# A nanobody against elongation factor 1-beta

A phenylalanine on a loop of elongation factor 1-beta from Thermoplasmata lay at the centre of this nanobody's binding site. All structures and binding effects described here were computed, and should be read as plausible estimates rather than measurements.

Target sequence: MNALNAGLWGRDKMGEVSMTIRIMPDDAGMDMEKLKESVVKVLPDYAKLVGTEEKPIAFGLKALLVKIIMPDQSPDELIDKISTVEHVENAEIQDLSLI

Starting nanobody: EVQLVESGGGLVQAGGSLRLSCAASGFTIDFFIMGWYRQAPGKQRVVVASIFRRGTIHYPDSVKGRFTISRDNAKNTVYLQMNSLKPEDTAVYYCAKFESPNGLEIHWGQGTQVTVSS

Structure prediction before any mutation:
Amino acid sequence: MNALNAGLWGRDKMGEVSMTIRIMPDDAGMDMEKLKESVVKVLPDYAKLVGTEEKPIAFGLKALLVKIIMPDQSPDELIDKISTVEHVENAEIQDLSLI
Amino acid sequence: EVQLVESGGGLVQAGGSLRLSCAASGFTIDFFIMGWYRQAPGKQRVVVASIFRRGTIHYPDSVKGRFTISRDNAKNTVYLQMNSLKPEDTAVYYCAKFESPNGLEIHWGQGTQVTVSS
């Protein structure tokens, strides 16, 4: 396979990543269902939502964990969009796996 | 340098009261989530009170109505008023600062022993 064919083959079998993003709210009183709705609303089209869950963290806060599948590309735009959501203190990739 | 120094622990009879103090230095307390944790022998550290940057407060059900967290920003000090103390409140009490949600960094004080006797 020459480089051109390998590039086309790789594009047809483009790597996808599964990632879990931990989202920390700025207050313990935040309605976690509303937070979830707000975060899902700003996901770019290339980020497919797999699911969400809540996890107790510290000081009585719960984190929102968002699992998505997206192309193997920089996550910076995704993280930036989530970080602009009201009441999001921090958004951080917990884990990332090629699939 | 971040420092948290607890005081006010001791031995008290059931039904009694204690007030814990946490003198903080190296940072301004109302810029961070502050709280009190306790650790009973053989148990994990658990939160018993939190005060958030904007003043919102959280208590677990086990202490709600009996414990009151407060802060004095002028003294850079966090307090825990503990009333109606029970033997199950016996623990080492730690002042805690939530340094960063990134990496879940918590700074702990040295702890102060609270012992509640029958």
């Amino acid at each position: 396979m020459n480089a051109l064919n390998a590039g086309l083959w790789g594009r047809d079998k483009m790597g996808e990543v599964s990632m879990t993003i931990r989202i920390m709210p700025d207050d313990a009183g935040m309605d976690m269902e509303k937070l979830k709705e707000s975060v899902v609303k700003v996901l770019p089209d290339y980020a497919k939502l797999v699911g969400t869950e809540e996890k107790p963290i510290a000081f009585g806060l719960k984190a929102l964990l968002v699992k998505i599948i997206m192309p193997d590309q920089s996550p910076d735009e995704l993280i930036d969009k989530i970080s602009t959501v009201e009441h999001v203190e921090n958004a951080e990739i917990q884990d990332l796996s090629l699939i | 340098e971040v420092q948290l120094v607890e005081s006010g622990g001791g031995l008290v009879q059931a039904g009694g009261s204690l007030r814990l103090s946490c003198a903080a230095s190296g940072f301004t307390i109302d810029f961070f989530i502050m709280g009190w944790y306790r650790q009973a022998p053989g148990k994990q550290r658990v939160v018993v009170a939190s005060i958030f940057r904007r003043g919102t407060i959280h208590y677990p059900d086990s202490v709600k109505g009996r414990f009151t967290i407060s802060r004095d920003n002028a003294k850079n000090t966090v307090y825990l008023q503990m009333n109606s103390l029970k033997p199950e409140d016996t623990a080492v009490y730690y002042c805690a600062k939530f340094e960063s949600p990134n990496g879940l960094e918590i700074h702990w004080g040295q702890g102060t022993q609270v012992t509640v006797s029958s």

Numbering runs sequentially along each chain and follows no antibody scheme. Residues belong to the binder unless assigned to the target.

Target Phe59 was surrounded by Ile33 of the first binding loop (CDR1), framework residues Tyr37 and Val47, Ser50 of CDR2, and Ala96, Phe98 and Ile106 of CDR3. CDR2 also reached the target loop carrying Asp27, while CDR3 met the target strands bearing Arg22, Met24 and Asn90. Each variant was made from the running best, initially this starting design.

## CDR2 and the target loops

With tryptophan in place of Phe52, the complex was predicted to be far looser. Phe52 had rested against target Ala28 and Leu61, and the variant could not be placed reliably. The larger indole may not have fitted that space.

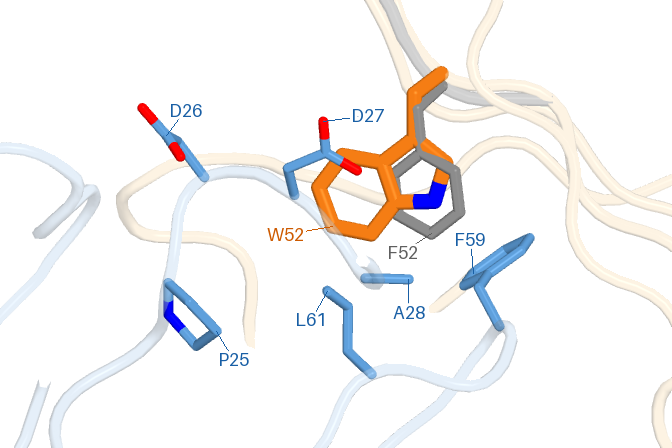
Tryptophan (orange) in place of Phe52 (gray), overlaid on the earlier pose near target Ala28 and Leu61 (blue). Only one of the repeated predictions is pictured each time, with dashes for its possible hydrogen bonds; the description keeps to bonds found in a majority of the models.

Given tyrosine in place of Thr56, the nanobody was expected to bind much less readily. Threonine had touched target Asp27 and hydrogen-bonded to it. No dependable structure emerged, but tyrosine's hydroxyl probably lay too far from the backbone to make the same bond.

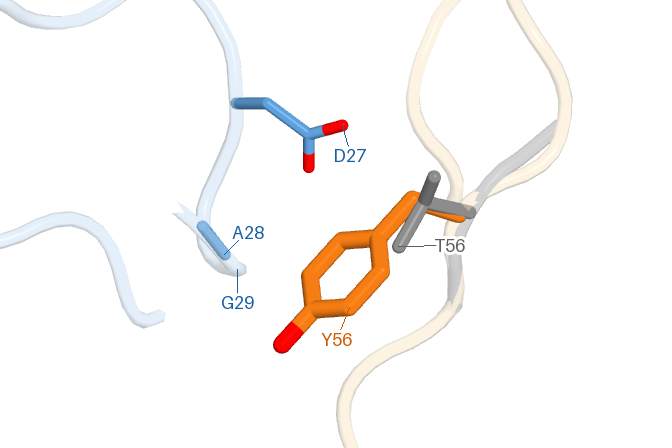
Tyrosine in place of Thr56, overlaid on the earlier pose near target Asp27 and Ala28.

When glycine was introduced in place of Ser50, the modelled complex was much weaker, and its geometry uncertain. Serine had both touched target Phe59 and hydrogen-bonded to its backbone. Glycine lacks the hydroxyl and adds flexibility, either of which could explain the loss.

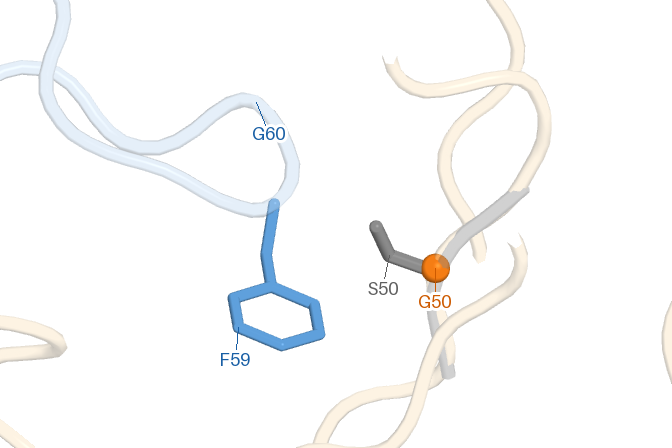
Glycine in place of Ser50, overlaid on the earlier pose beside target Phe59 and Gly60.

## CDR3 and the hydrophobic centre

With leucine in place of Ala96, glycine in place of Phe98 and tyrosine in place of Leu104, predicted binding was greatly weakened. Ala96 and Phe98 had bordered target Phe59, while Leu104 lay against target Arg22 and Ile57. The variant had no trustworthy placement. Crowding at one position and a cavity at another were possible, but no single replacement could be blamed.

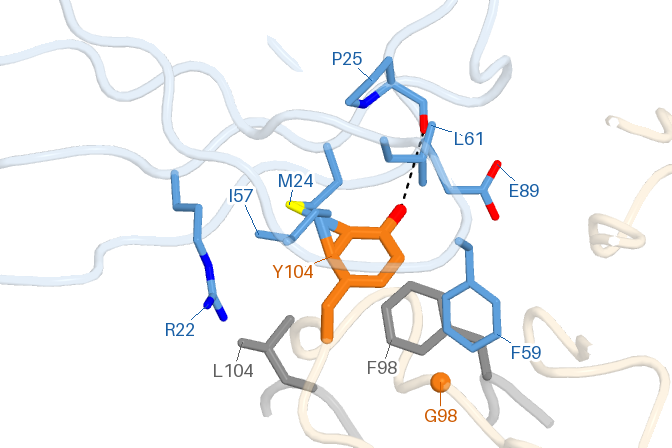
Tyrosine in place of Leu104 and glycine in place of Phe98, with target Arg22, Met24, Ile57 and Phe59.

The likely effect of isoleucine in place of Lys97, leucine in place of Phe98 and threonine in place of Gly103 was stronger predicted binding. Leu98 kept the contacts with target Met24 and Phe59 but lost target Leu61, so an aromatic ring seemed unnecessary here. Position 97 still only grazed target Phe59, Thr103 brushed target Arg22, and His58 gained contact with target Ala28. The replacements shared the credit, and this variant became the running best.

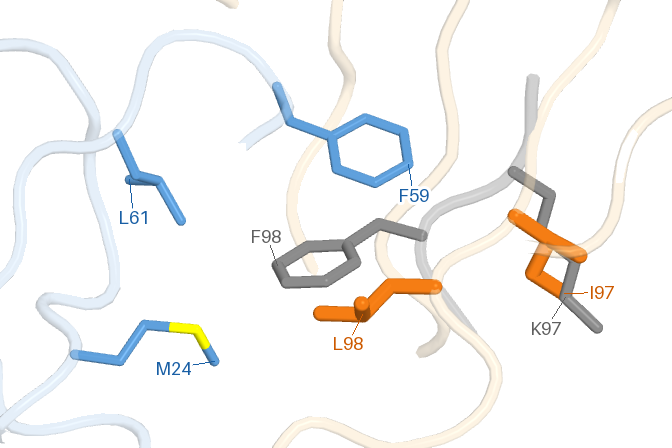
Leucine in place of Phe98 and isoleucine in place of Lys97, with target Met24, Phe59 and Leu61.

Tyrosine in place of His58, with alanine in place of Asn102, left computed affinity about level. Position 58 traded target Ala28 for target Gly60. Ala102 lost a hydrogen bond to target Asn90 and contact with target Glu92, but its backbone still bonded to target Arg22. Gains and losses elsewhere may have balanced, and neither replacement was kept.

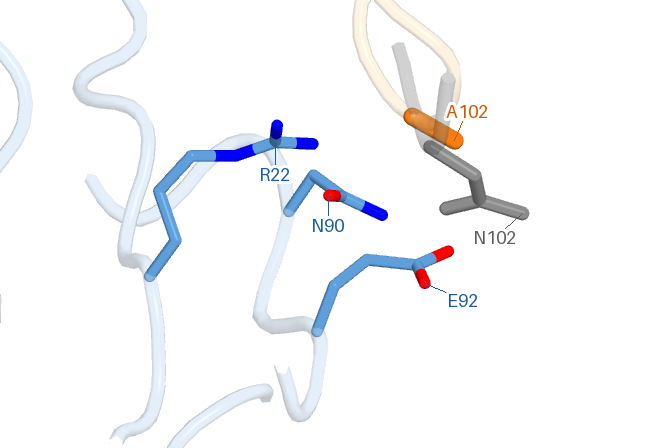
Alanine in place of Asn102, with target Arg22, Asn90 and Glu92.

The complex bearing methionine in place of Ile33, phenylalanine in place of Ala96 and tyrosine in place of Pro101 was predicted to be far looser. Ile33 and Ala96 had lined the pocket for target Phe59, and Pro101 had lain against target Met24 and Asn90. The larger side chains may have overfilled the interface, although no reliable structure showed this.

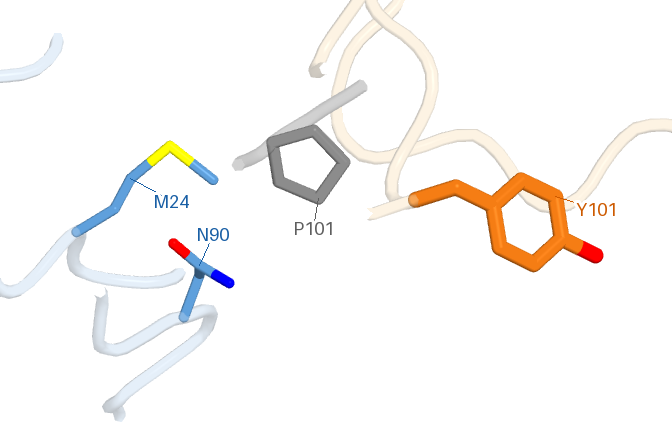
Tyrosine in place of Pro101, overlaid on the earlier pose near target Met24 and Asn90.

## CDR2 and the acidic rim

Carrying tyrosine in place of Ser50 and proline in place of Phe52, the nanobody was expected to bind far less readily. Its position was unresolved. Tyrosine could have disrupted serine's bond to the backbone of target Phe59, while proline removed the aromatic ring beside target Leu61 and may have distorted CDR2.

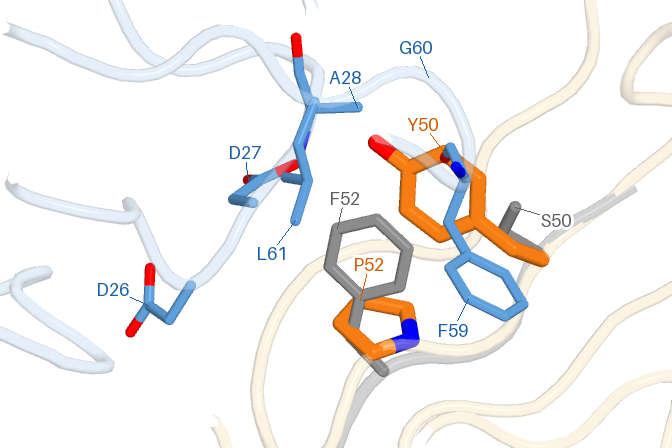
Proline in place of Phe52 and tyrosine in place of Ser50, overlaid on the earlier pose near target Ala28, Phe59 and Leu61.

When valine was introduced in place of Ile33, with leucines in place of Arg53 and Arg54, the modelled complex was much weaker and poorly defined. Arg53 had formed a salt bridge with target Glu89, and Arg54 with target Asp26. Leucine cannot pair with these acids, though the shorter valine beside target Phe59 may also have contributed.

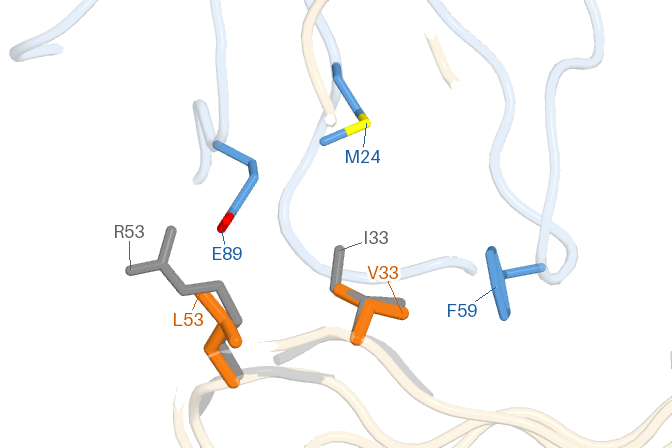
Valine in place of Ile33 and leucine in place of Arg53, overlaid on the earlier pose near target Phe59 and Glu89.

With histidine in place of Arg53 and serine in place of Pro101, predicted binding was weakened. Histidine, shorter and mostly uncharged, scarcely reached target Glu89. Ser101 kept the backbone bond to target Arg22 and hydrogen-bonded to target Asn90, but both it and Leu98 lost contact with target Met24. The new bond apparently did not repay the lost salt bridge and packing.

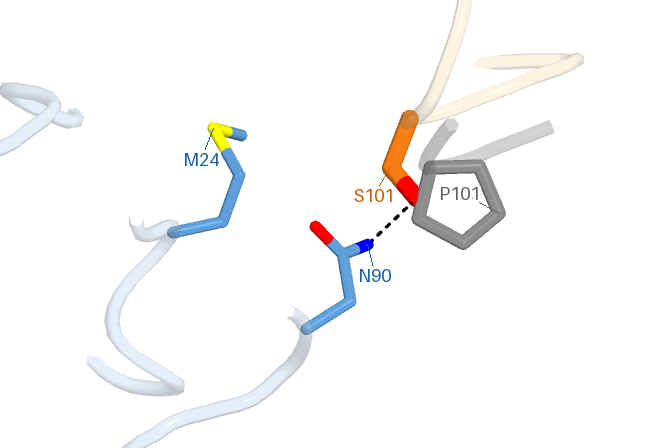
Serine in place of Pro101, with target Met24 and Asn90.

## The CDR3 tip and the pocket lining

The predicted effect of aspartate in place of Asn102 was much stronger binding, and this variant became the running best. Like asparagine, aspartate bonded to target Arg22 through its backbone, hydrogen-bonded to target Asn90 and touched target Glu92. It also brought a like charge close to that glutamate, so the contacts did not explain the gain.

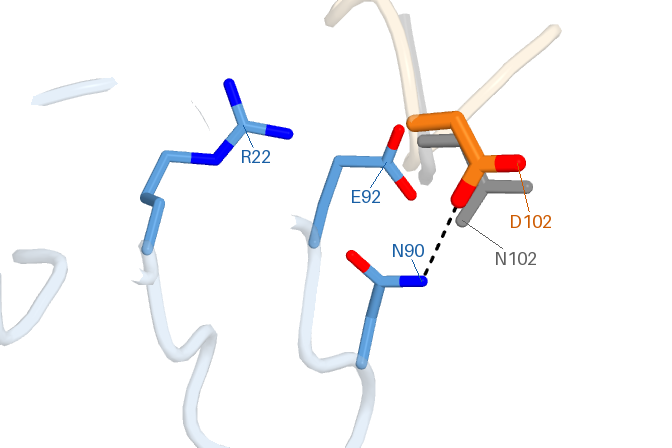
Aspartate in place of Asn102, with target Arg22, Asn90 and Glu92.

Isoleucine in place of Met34, methionine in place of Gly35 and valine in place of Ile97 sharply lowered computed affinity. The original residues had only skimmed target Phe59, and the variant found no convincing placement. A long side chain at position 35 might have intruded on the pocket, or the nanobody's own core might have been disturbed.

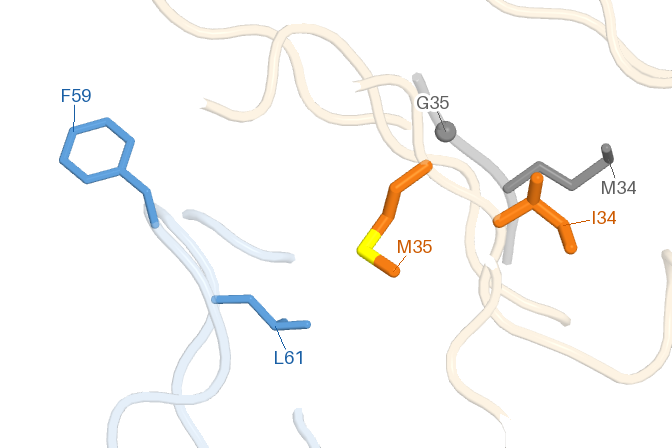
Methionine in place of Gly35 and isoleucine in place of Met34, with target Phe59 and Leu61.

The complex bearing serine in place of Thr56 and glutamine in place of Asp102 was predicted to be about as tight as the running best. Serine's hydroxyl preserved the bond to target Asp27. Glutamine lost the bond to target Asn90 but retained the contacts with target Arg22 and Glu92. The variant was not adopted.

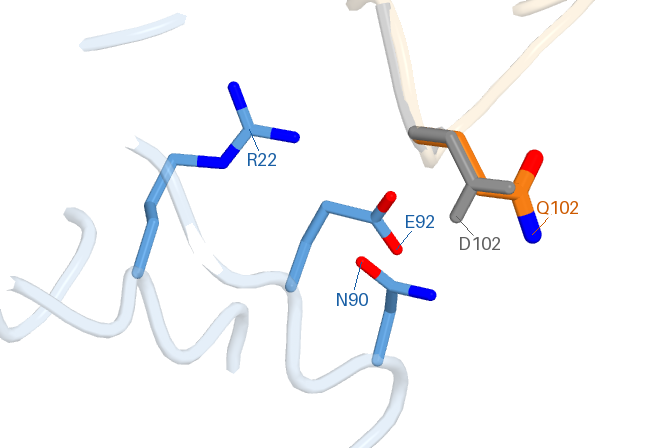
Glutamine in place of Asp102, with target Arg22, Asn90 and Glu92.

Given leucine in place of Ile33, histidine in place of Leu98 and glutamate in place of Asp102, the nanobody was expected to bind much less readily. Its new contacts could not be established. Polar histidine may have been a poor partner for target Met24 and Phe59, but altered branching at position 33 and a longer acid near target Glu92 were also possible causes.

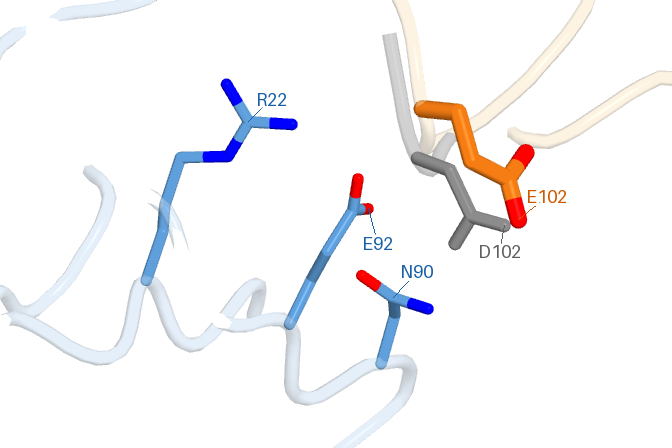
Glutamate in place of Asp102, with target Arg22, Asn90 and Glu92.

When glutamine alone was introduced in place of Asp102, the modelled complex was essentially no different in strength, and aspartate stayed. Again the backbone bond to target Arg22 survived while the bond to target Asn90 disappeared. Neither that lost bond nor the negative charge therefore seemed to account for aspartate's advantage over asparagine.

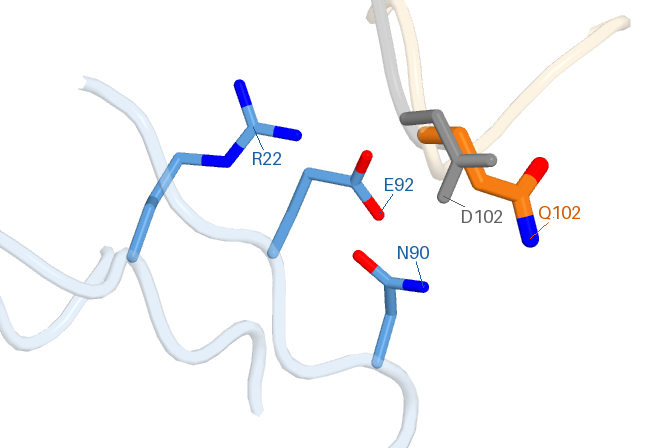
Glutamine alone in place of Asp102, beside target Arg22, Asn90 and Glu92.

## The CDR2 and CDR3 flanks

With alanine in place of the binder's Ile57, tyrosine in place of Asp102 and phenylalanine in place of Leu104, predicted binding was weakened. Position 57 made no consistent contact before or after, and Phe104 kept leucine's partners. Tyr102 leaned on target Asn90 without a hydrogen bond, and Pro101 lost its backbone bond to target Arg22, suggesting that the rings had shifted CDR3.

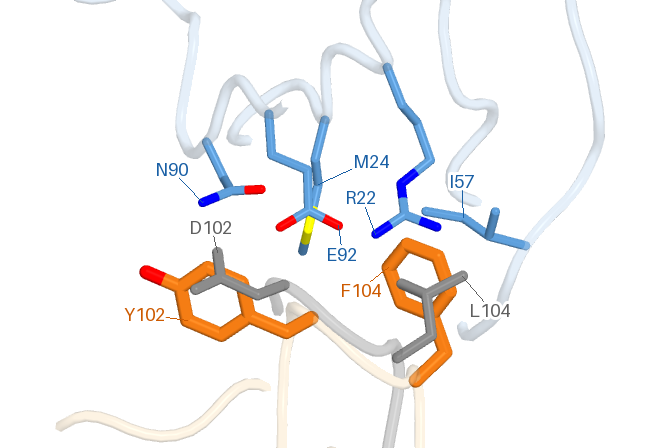
Tyrosine in place of Asp102 and phenylalanine in place of Leu104, with target Arg22, Ile57, Asn90 and Glu92.

The expected effect of isoleucine in place of His58, valine in place of Ile97 and serine in place of Pro101 was weaker binding. Positions 58 and 97 kept their contacts. Ser101 hydrogen-bonded to target Asn90 but lost the backbone bond to target Arg22. As in the earlier Ser101 variant, target Met24 lost contact with positions 98 and 101, hinting that proline's rigid, nonpolar ring helped seat the loop.

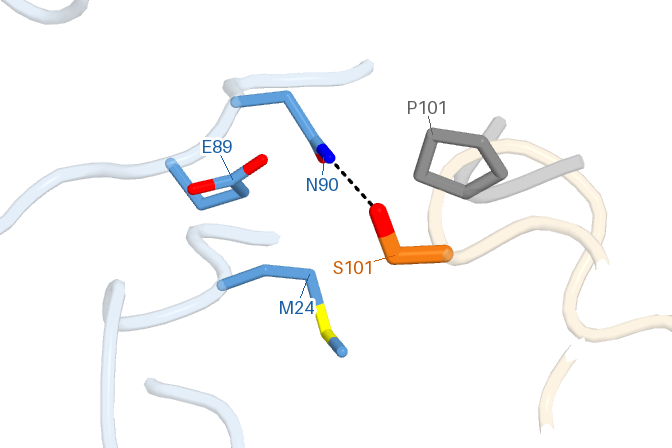
Serine in place of Pro101, with target Met24, Glu89 and Asn90.

Histidine in place of Phe52, with serine in place of His58, greatly reduced computed affinity. His52 still touched target Ala28 and Leu61 and added a hydrogen bond to the backbone of target Phe59, but lost target Asp27. Ser58 left target Ala28 and hardly reached target Gly60, and CDR3 lost contacts with target Arg22 and Met24. The added bond apparently could not offset these wider losses.

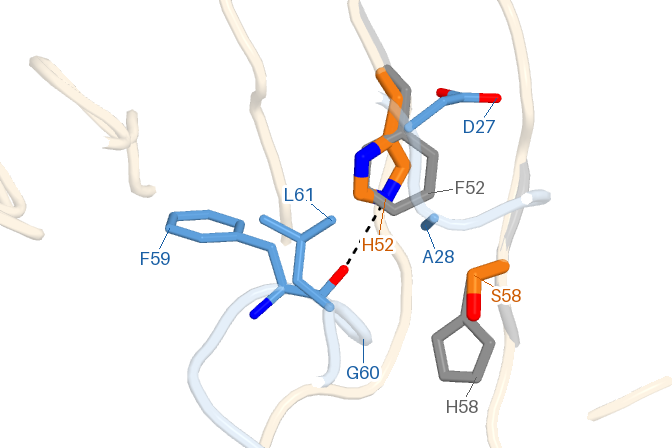
Histidine in place of Phe52 and serine in place of His58, with the old binder overlaid on the new pose near target Ala28, Phe59 and Gly60.

The complex bearing serine in place of Thr56 and lysine in place of Ile97 was predicted to be tighter, and both replacements were kept. Ser56 maintained the bond to target Asp27, and Lys97, like isoleucine, only grazed target Phe59, so the contacts offered no explanation. Serine's earlier apparent neutrality pointed toward lysine, but no variant isolated it.

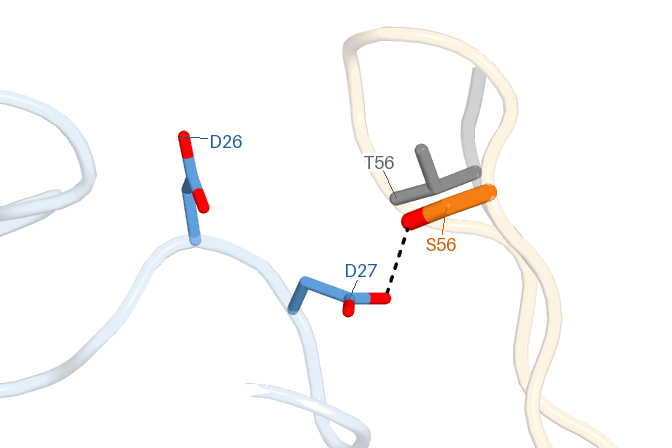
Serine in place of Thr56, with target Asp26 and Asp27.

## The whole interface

This last variant was the overall best, with predicted binding far stronger than at the start. It carried serine in place of Thr56, leucine in place of Phe98, aspartate in place of Asn102 and threonine in place of Gly103, while position 97 had returned to lysine.

Final sequence: EVQLVESGGGLVQAGGSLRLSCAASGFTIDFFIMGWYRQAPGKQRVVVASIFRRGSIHYPDSVKGRFTISRDNAKNTVYLQMNSLKPEDTAVYYCAKLESPDTLEIHWGQGTQVTVSS

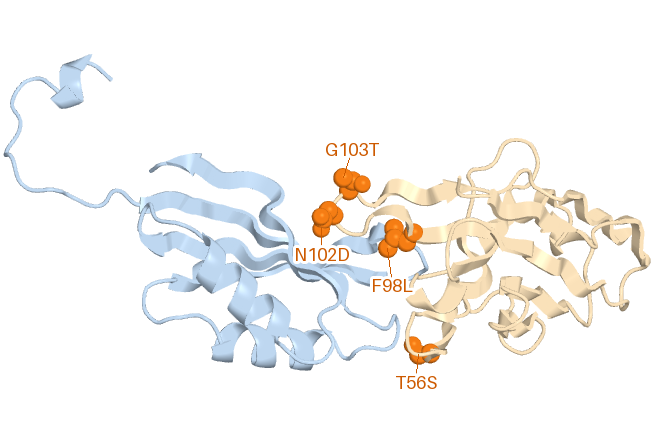
The final complex, with the target pale blue, the binder pale orange and side chains that differ from the start as orange spheres.

The predictions favored a largely hydrophobic pocket for target Phe59, built from Ile33, Tyr37, Val47, Ala96, Leu98 and Ile106, with Tyr37 and Ser50 bonding to the target backbone. In CDR2 they favored phenylalanine at 52, a short hydroxyl side chain at 56, and arginines at 53 and 54 facing target Glu89 and Asp26. In CDR3 they favored proline at 101 against target Met24, aspartate or glutamine at 102, and leucine at 104.

They disfavored glycine at 50, tryptophan at 52 and tyrosine at 56. On the less direct evidence of combined replacements, they also argued against adding bulk or polarity to the pocket and against giving up the salt bridges at its rim.